# Side-chain preferences of a minibinder against a CENP-V/GFA domain-containing protein

The target is a CENP-V/GFA domain-containing protein from Pseudomonadota.

Target sequence: MSDLMKNAFRAQCQCGQLSVSFTQAPVAQLVCHCRDCQAISGLPYTNIAFFKTEEQCAQGQFDPIDMTGGSGKPKQYRRCSQCNGFLYATVDVLTGLLGVAADKLEPPFEFNPMAHVWTSEKAPEVEIPSGVFQFPKAPPFRPGKKVGTAAT

Starting binder sequence: QKKVLLSEKKVKKEVKKYMKKIVKIAKADPENPTQIFITFVEMLNFYPLHATKKLREKYQKIFKKFYEKFYKLQEKLLKEKEKRTGKPTN

All structures and binding outcomes described here are computational predictions, not measurements.

## 1. Variant P48N

The mutation P48N, in helix 2 of the binder, is predicted to strengthen binding greatly over the starting design. Pro48 has no stable contact with the target, whereas Asn48 hydrogen-bonds to the backbone of target Met114 and lies against target Phe133. Binder Lys53 also engages target Ser130 and Gly131, although binder Val41, Gln74 and Glu75 give up contacts. Proline lacks the amide hydrogen that a regular helix needs, so its removal may matter as much as the new bond. This variant becomes the reference.

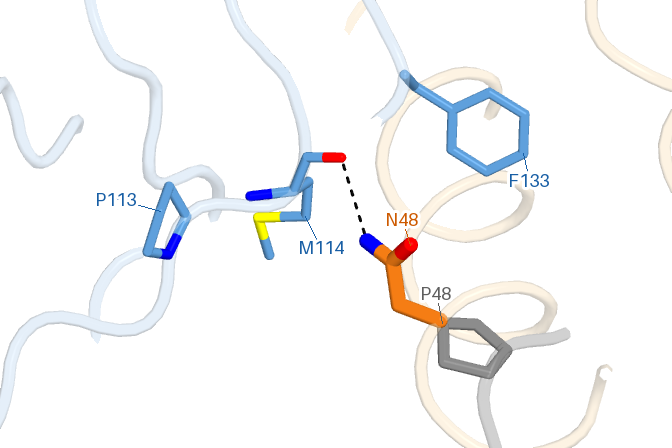
P48N beside target Pro113, Met114 and Phe133, with the old side chain in gray, the new one in orange and target residues in blue. Only one of the repeated predictions is pictured each time, with dashes for its possible hydrogen bonds; the text goes by what most predictions agree on, which may be fewer bonds.

## 2. Variant F37Y

F37Y, also in helix 2, is disfavored by the calculation. Phe37 sits among target Ala28, Leu30, Phe50, Leu94, Leu97, Pro139 and Phe141, and tyrosine loses touch with Phe50, Pro139 and Phe141. The added hydroxyl probably fits poorly in this nonpolar pocket, where it would shed water without finding a partner. The reference keeps Phe37.

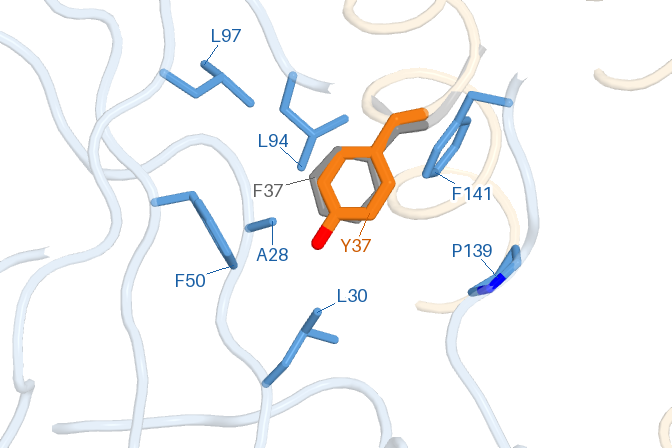
F37Y among target Ala28, Leu30, Phe50, Leu94, Leu97, Pro139 and Phe141.

## 3. Variant F37E

At the same position, F37E brings a large predicted loss and is discarded. The variant cannot be placed reliably on the target, so its contacts cannot be interpreted. A likely cause is that glutamate removes the ring that fills the pocket and offers a charge that is costly to bury.

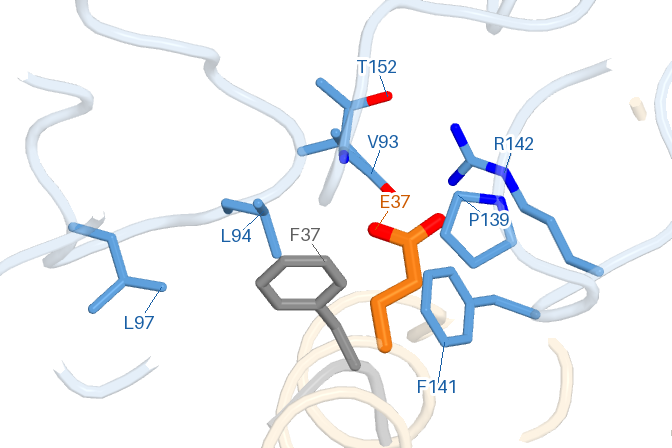
F37E shown with target Val93, Leu94, Leu97, Pro139 and Phe141.

## 4. Variant N45D

N45D, in helix 2, leaves predicted binding essentially unchanged. Both asparagine and aspartate rest against target Met114, which binder Val41 now touches as well. The two side chains have similar shapes, and the added charge appears to be tolerated here. Asn45 stays in the reference.

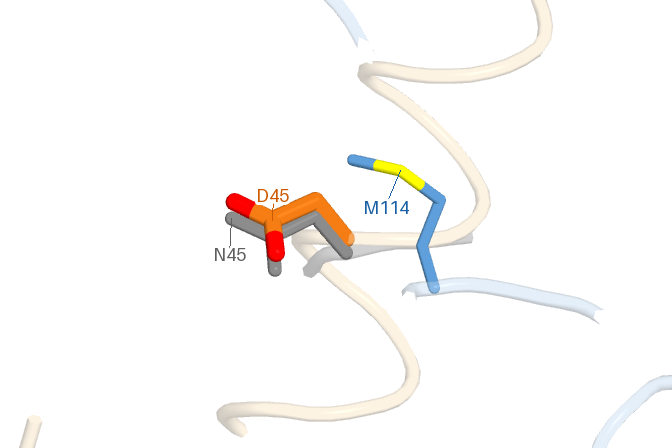
N45D next to target Met114.

## 5. Variant E57L

The helix 3 mutation E57L is level with the reference by the score and is not adopted. Glu57 touches target Gly131 and hydrogen-bonds to its backbone. Leucine stays in contact but cannot form that bond, and elsewhere binder Phe37 reaches target Pro140. The bond seems either to contribute little or to be offset.

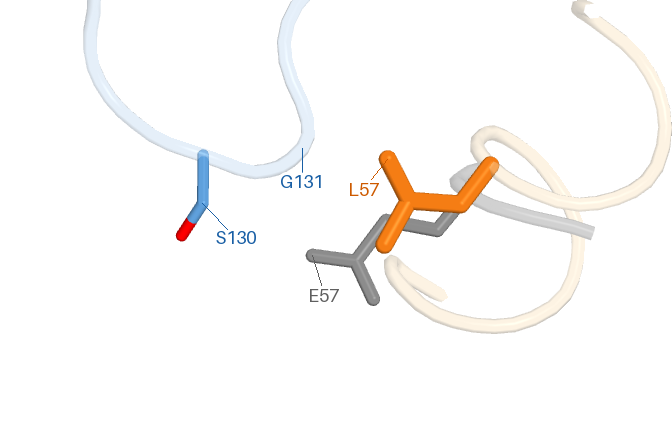
E57L beside target Ser130 and Gly131.

## 6. Variant F63L/E82K

The calculation neither favors nor disfavors F63L/E82K, a pair of mutations in helix 3. Leu63 meets target Phe133 as Phe63 does, suggesting that this contact does not require an aromatic partner. Position 82 has no persistent target contact with either charge, and binder Leu78 gains one with target Pro143. Neither mutation is carried forward.

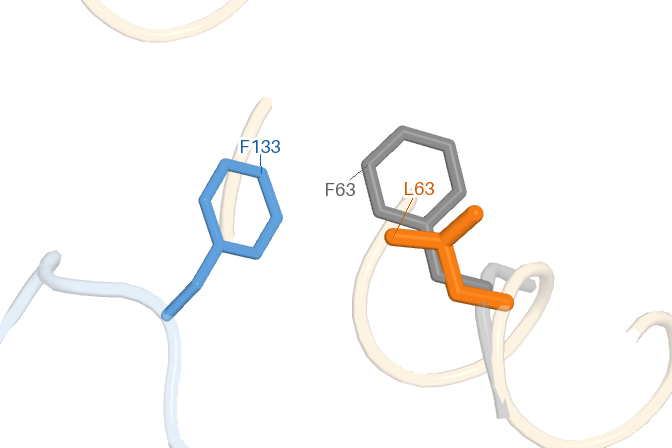
F63L against target Phe133.

## 7. Variant L44Y

With L44Y in helix 2, the design is expected to be a much weaker binder. Leu44 lies against target Phe133 and Phe135, but tyrosine retains only Phe133. The disruption spreads: binder Phe40 separates from target Phe135 and Pro139, and binder Lys53 loses its hydrogen bond to target Ser130. The larger, rigid ring plausibly crowds this site and displaces its neighbors. Leu44 is retained.

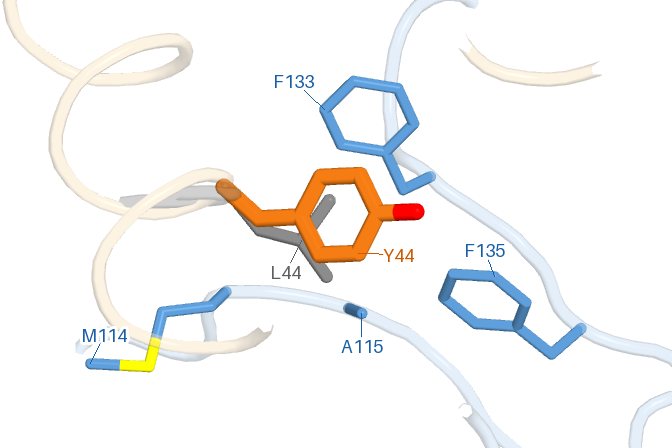
L44Y with target Met114, Ala115, Phe133 and Phe135.

## 8. Variant E57K

The charge reversal E57K has no appreciable effect on predicted binding. Unlike glutamate, Lys57 makes no lasting contact with target Gly131. Binder Lys53 also disengages from target Ser130 and Gly131, while binder Val41 gains target Met114. These contacts with the target loop therefore appear dispensable, and the reference stands.

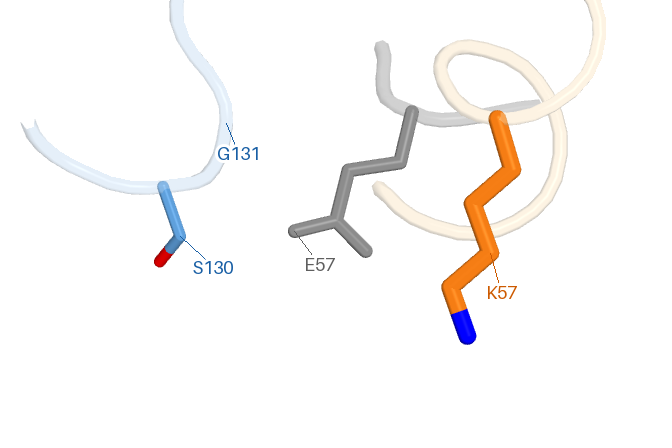
E57K near target Ser130 and Gly131.

## 9. Variant P33Y

P33Y, in helix 2, is superior by the score and becomes the reference, adding to P48N. Tyr33 contacts the same target residues as proline, Val93 and Phe141, and binder Tyr67 gains a hydrogen bond to the backbone of target Phe141. The aromatic ring may cover this nonpolar patch more fully, or the helix may settle differently without proline. The contacts do not distinguish these explanations.

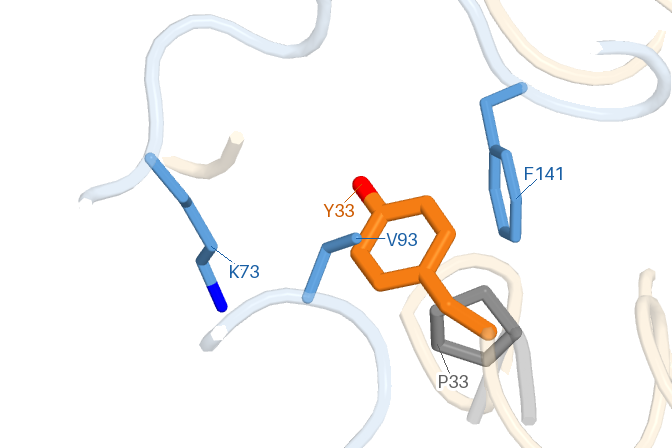
P33Y with target Lys73, Val93 and Phe141.

## 10. Variant Y67D

A predicted gain follows from Y67D, in helix 3. Tyr67 lies along target Pro139 and Pro140 and bonds to the backbone of Phe141. Aspartate keeps only Pro139 of these, but forms a salt bridge with target Arg142, which binder Glu75 relinquishes. Binder Phe63 gains target Phe135, while binder Lys53 loses target Gly131. The relocated charge pair may help, or a smaller side chain may let the helix seat better. Asp67 enters the reference.

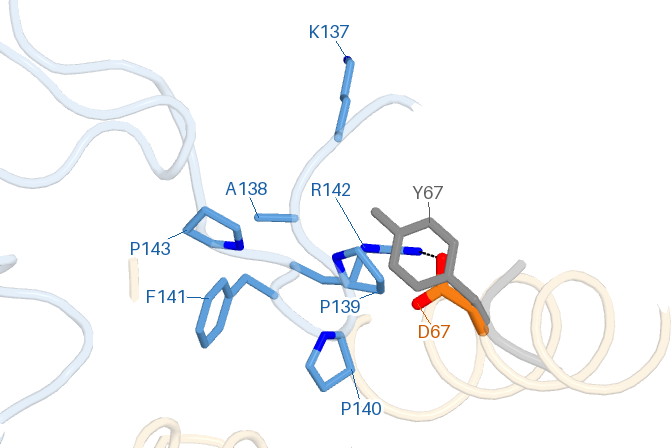
Y67D alongside the target segment from Lys137 to Pro143.

## 11. Variant Y47L/D67L

Y47L/D67L, which alters helices 2 and 3 together, is favored by the calculation. Leu47 preserves the contact of tyrosine with target Phe133. Leu67 gives up the salt bridge but extends from target Pro139 to Phe135 and Pro140, a nonpolar surface that should suit it. Binder Phe37 gains target Pro140 as binder Phe70 loses it, and binder Lys53 bonds to target Ser130. Neither mutation is tested alone, so the gain belongs to the pair, and both pass into the reference.

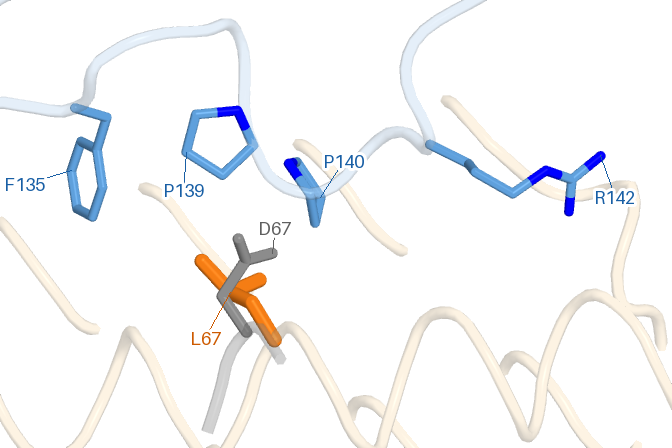
D67L with target Phe135, Pro139, Pro140 and Arg142.

## 12. Variant E57V

E57V yields neither a predicted gain nor a loss. In the current reference, Glu57 only grazes target Ser130 and Gly131, and valine merely brushes Gly131. With so little interface at stake, the identity of this side chain seems unimportant. The mutation is not kept.

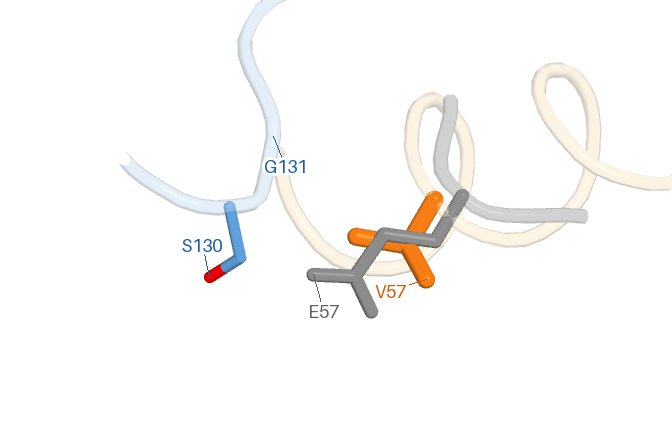
E57V close to target Ser130 and Gly131.

## 13. Variant N48E

The N48E variant is expected to bind about as well as the reference. Glutamate touches target Met114 but lacks both the backbone hydrogen bond of Asn48 and its contact with target Phe133. Binder Val41 and Leu44 also reach Met114, while binder Phe63 loses target Phe135. This tolerance suggests that the benefit of P48N owes more to removing proline than to a particular bond, although the new contacts may compensate. Asn48 remains.

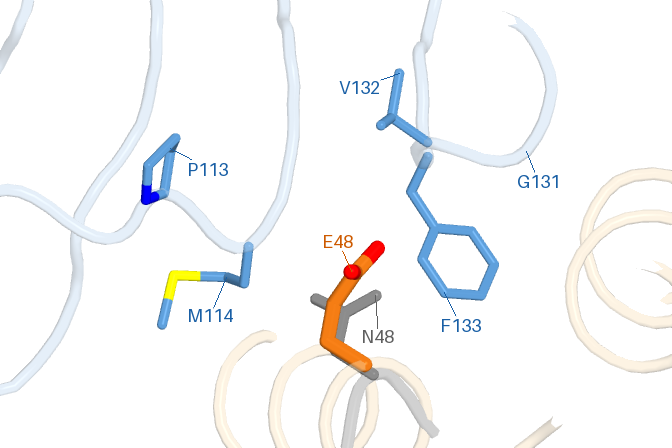
N48E with target Pro113, Met114, Gly131, Val132 and Phe133.

## 14. Variant V41M

By the score, V41M in helix 2 is comparable to the reference. Val41 contacts target Ala28, and the longer methionine also reaches Leu30 and Met114. The wider reach brings no evident advantage, perhaps because ordering a flexible side chain has its own cost. The reference retains valine.

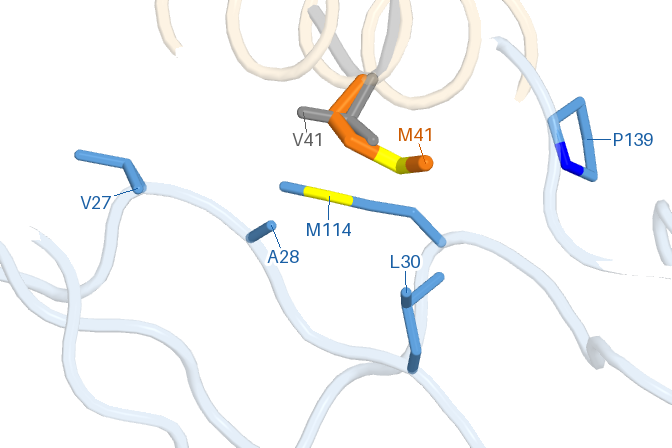
V41M among target Val27, Ala28, Leu30, Met114 and Pro139.

## 15. Variant F40W

Predicted binding holds steady with F40W, in helix 2. Tryptophan covers target Phe135, Pro139 and Pro140 just as phenylalanine does, though binder Phe37 loses Pro140 and binder Leu67 loses Phe135. Aromatic faces generally stack well on proline rings, and either side chain seems able to serve. The reference is unchanged.

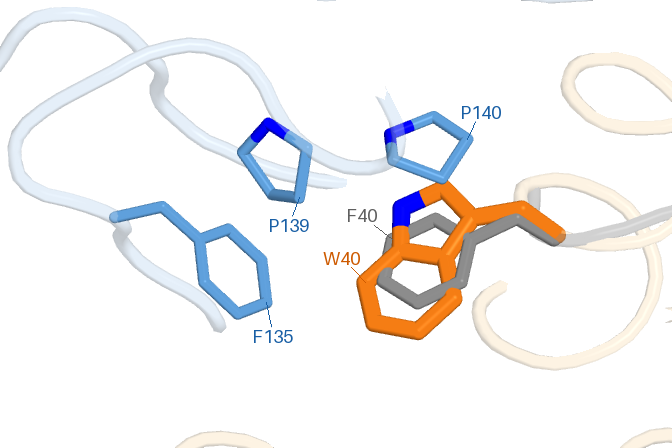
F40W against target Phe135, Pro139 and Pro140.

## 16. Variant Q60S

The calculation is indifferent to Q60S, in helix 3. Gln60 rests on target Phe133 and hydrogen-bonds to the backbone of target Gln134. The shorter serine loses the bond and scarcely reaches Phe133, and binder Phe63 parts from target Phe135. The bond may be worth little because water can replace it. Gln60 is kept.

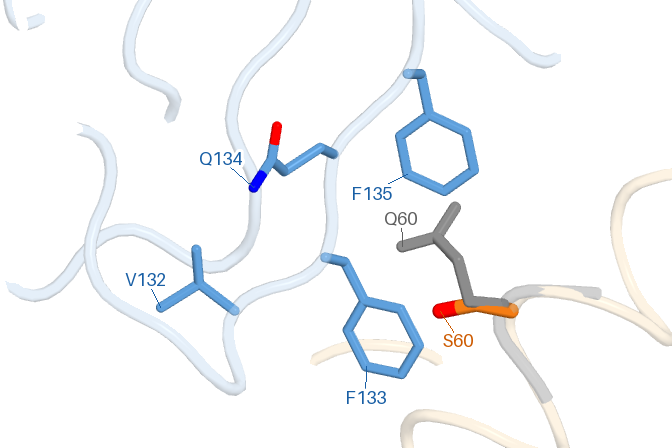
Q60S beside target Val132, Phe133, Gln134 and Phe135.

## 17. Variant F40Y

F40Y is predicted neither to strengthen nor to weaken binding and is not adopted. Tyrosine stays on target Pro139 and Pro140 but leaves Phe135, as do binder Phe63 and Leu67. Binder Phe37 also loses target Pro140. The hydroxyl disfavored at position 37 is thus tolerated here, possibly because this site is less enclosed.

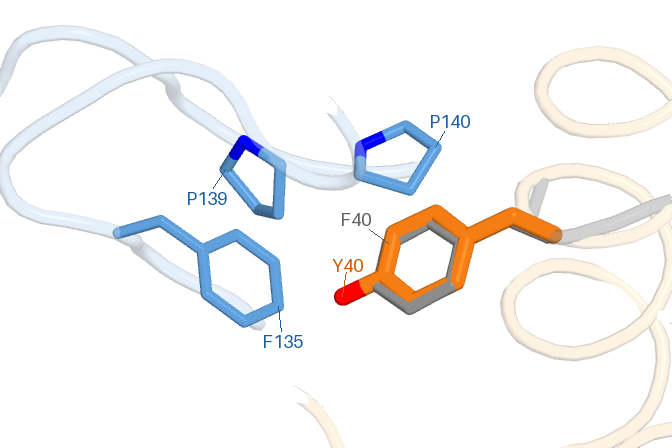
F40Y with target Phe135, Pro139 and Pro140.

## 18. Variant E57L

E57L, now made in the current reference, again leaves predicted binding about the same. Leucine settles against target Gly131, which glutamate only skims, while binder Lys53 loses its hydrogen bond to target Ser130. The result fits a peripheral role for position 57, and glutamate stays.

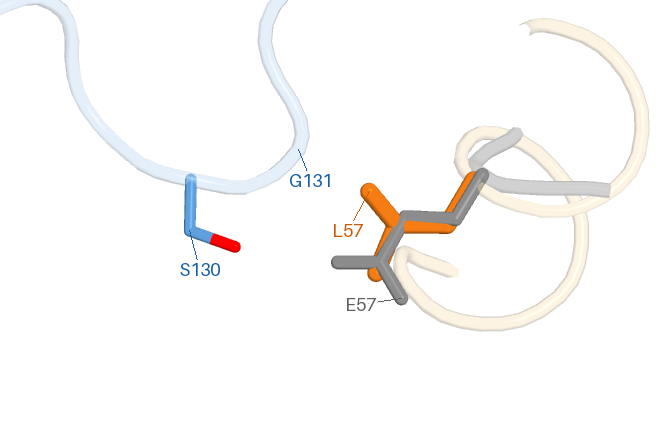
E57L next to target Ser130 and Gly131.

## The preferred design and what the target requires

The best design overall is variant 11, which carries P33Y/Y47L/P48N/Y67L relative to the start and is expected to be a much stronger binder. Its interface is modelled with confidence.

Final binder sequence: QKKVLLSEKKVKKEVKKYMKKIVKIAKADPENYTQIFITFVEMLNFLNLHATKKLREKYQKIFKKFLEKFYKLQEKLLKEKEKRTGKPTN

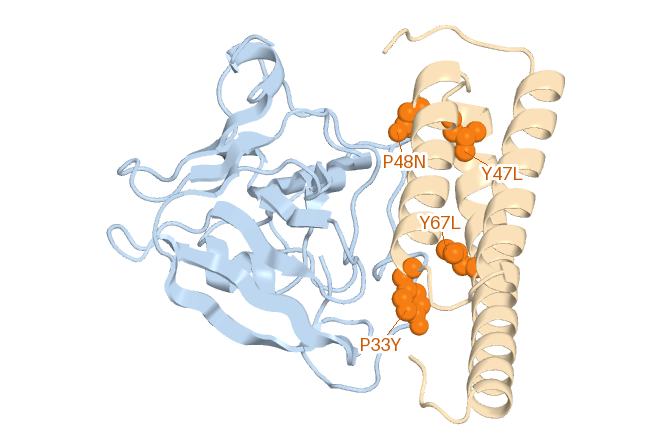
The whole final complex, with the target in pale blue, the binder in pale orange and side chains that differ from the start as orange spheres.

The predictions favor a largely nonpolar face on binder helices 2 and 3, with positions 37 and 44 the least forgiving of those tested. Phenylalanine is preferred at 37, in the pocket formed by target Ala28, Leu30, Phe50, Leu94 and Leu97. Leucine is preferred at 44, against target Phe133 and Phe135. Nearby, binder position 40 accepts phenylalanine, tyrosine or tryptophan over target Pro139 and Pro140.

Around this core, the calculation favors tyrosine over proline at binder position 33, beside target Val93 and Phe141. At binder position 48, near target Met114, asparagine is strongly favored over proline, and glutamate serves about equally. Aspartate is superior to tyrosine at binder position 67, and leucines at both 47 and 67, facing target Phe133, Phe135, Pro139 and Pro140, are better still as a pair.

The substitutions tried at binder positions 41, 45, 57, 60, 63 and 82 make little predicted difference, even where contacts or hydrogen bonds come and go. The predictions argue most clearly against a hydroxyl or negative charge at 37, a bulky tyrosine at 44, and proline within the helix at 48.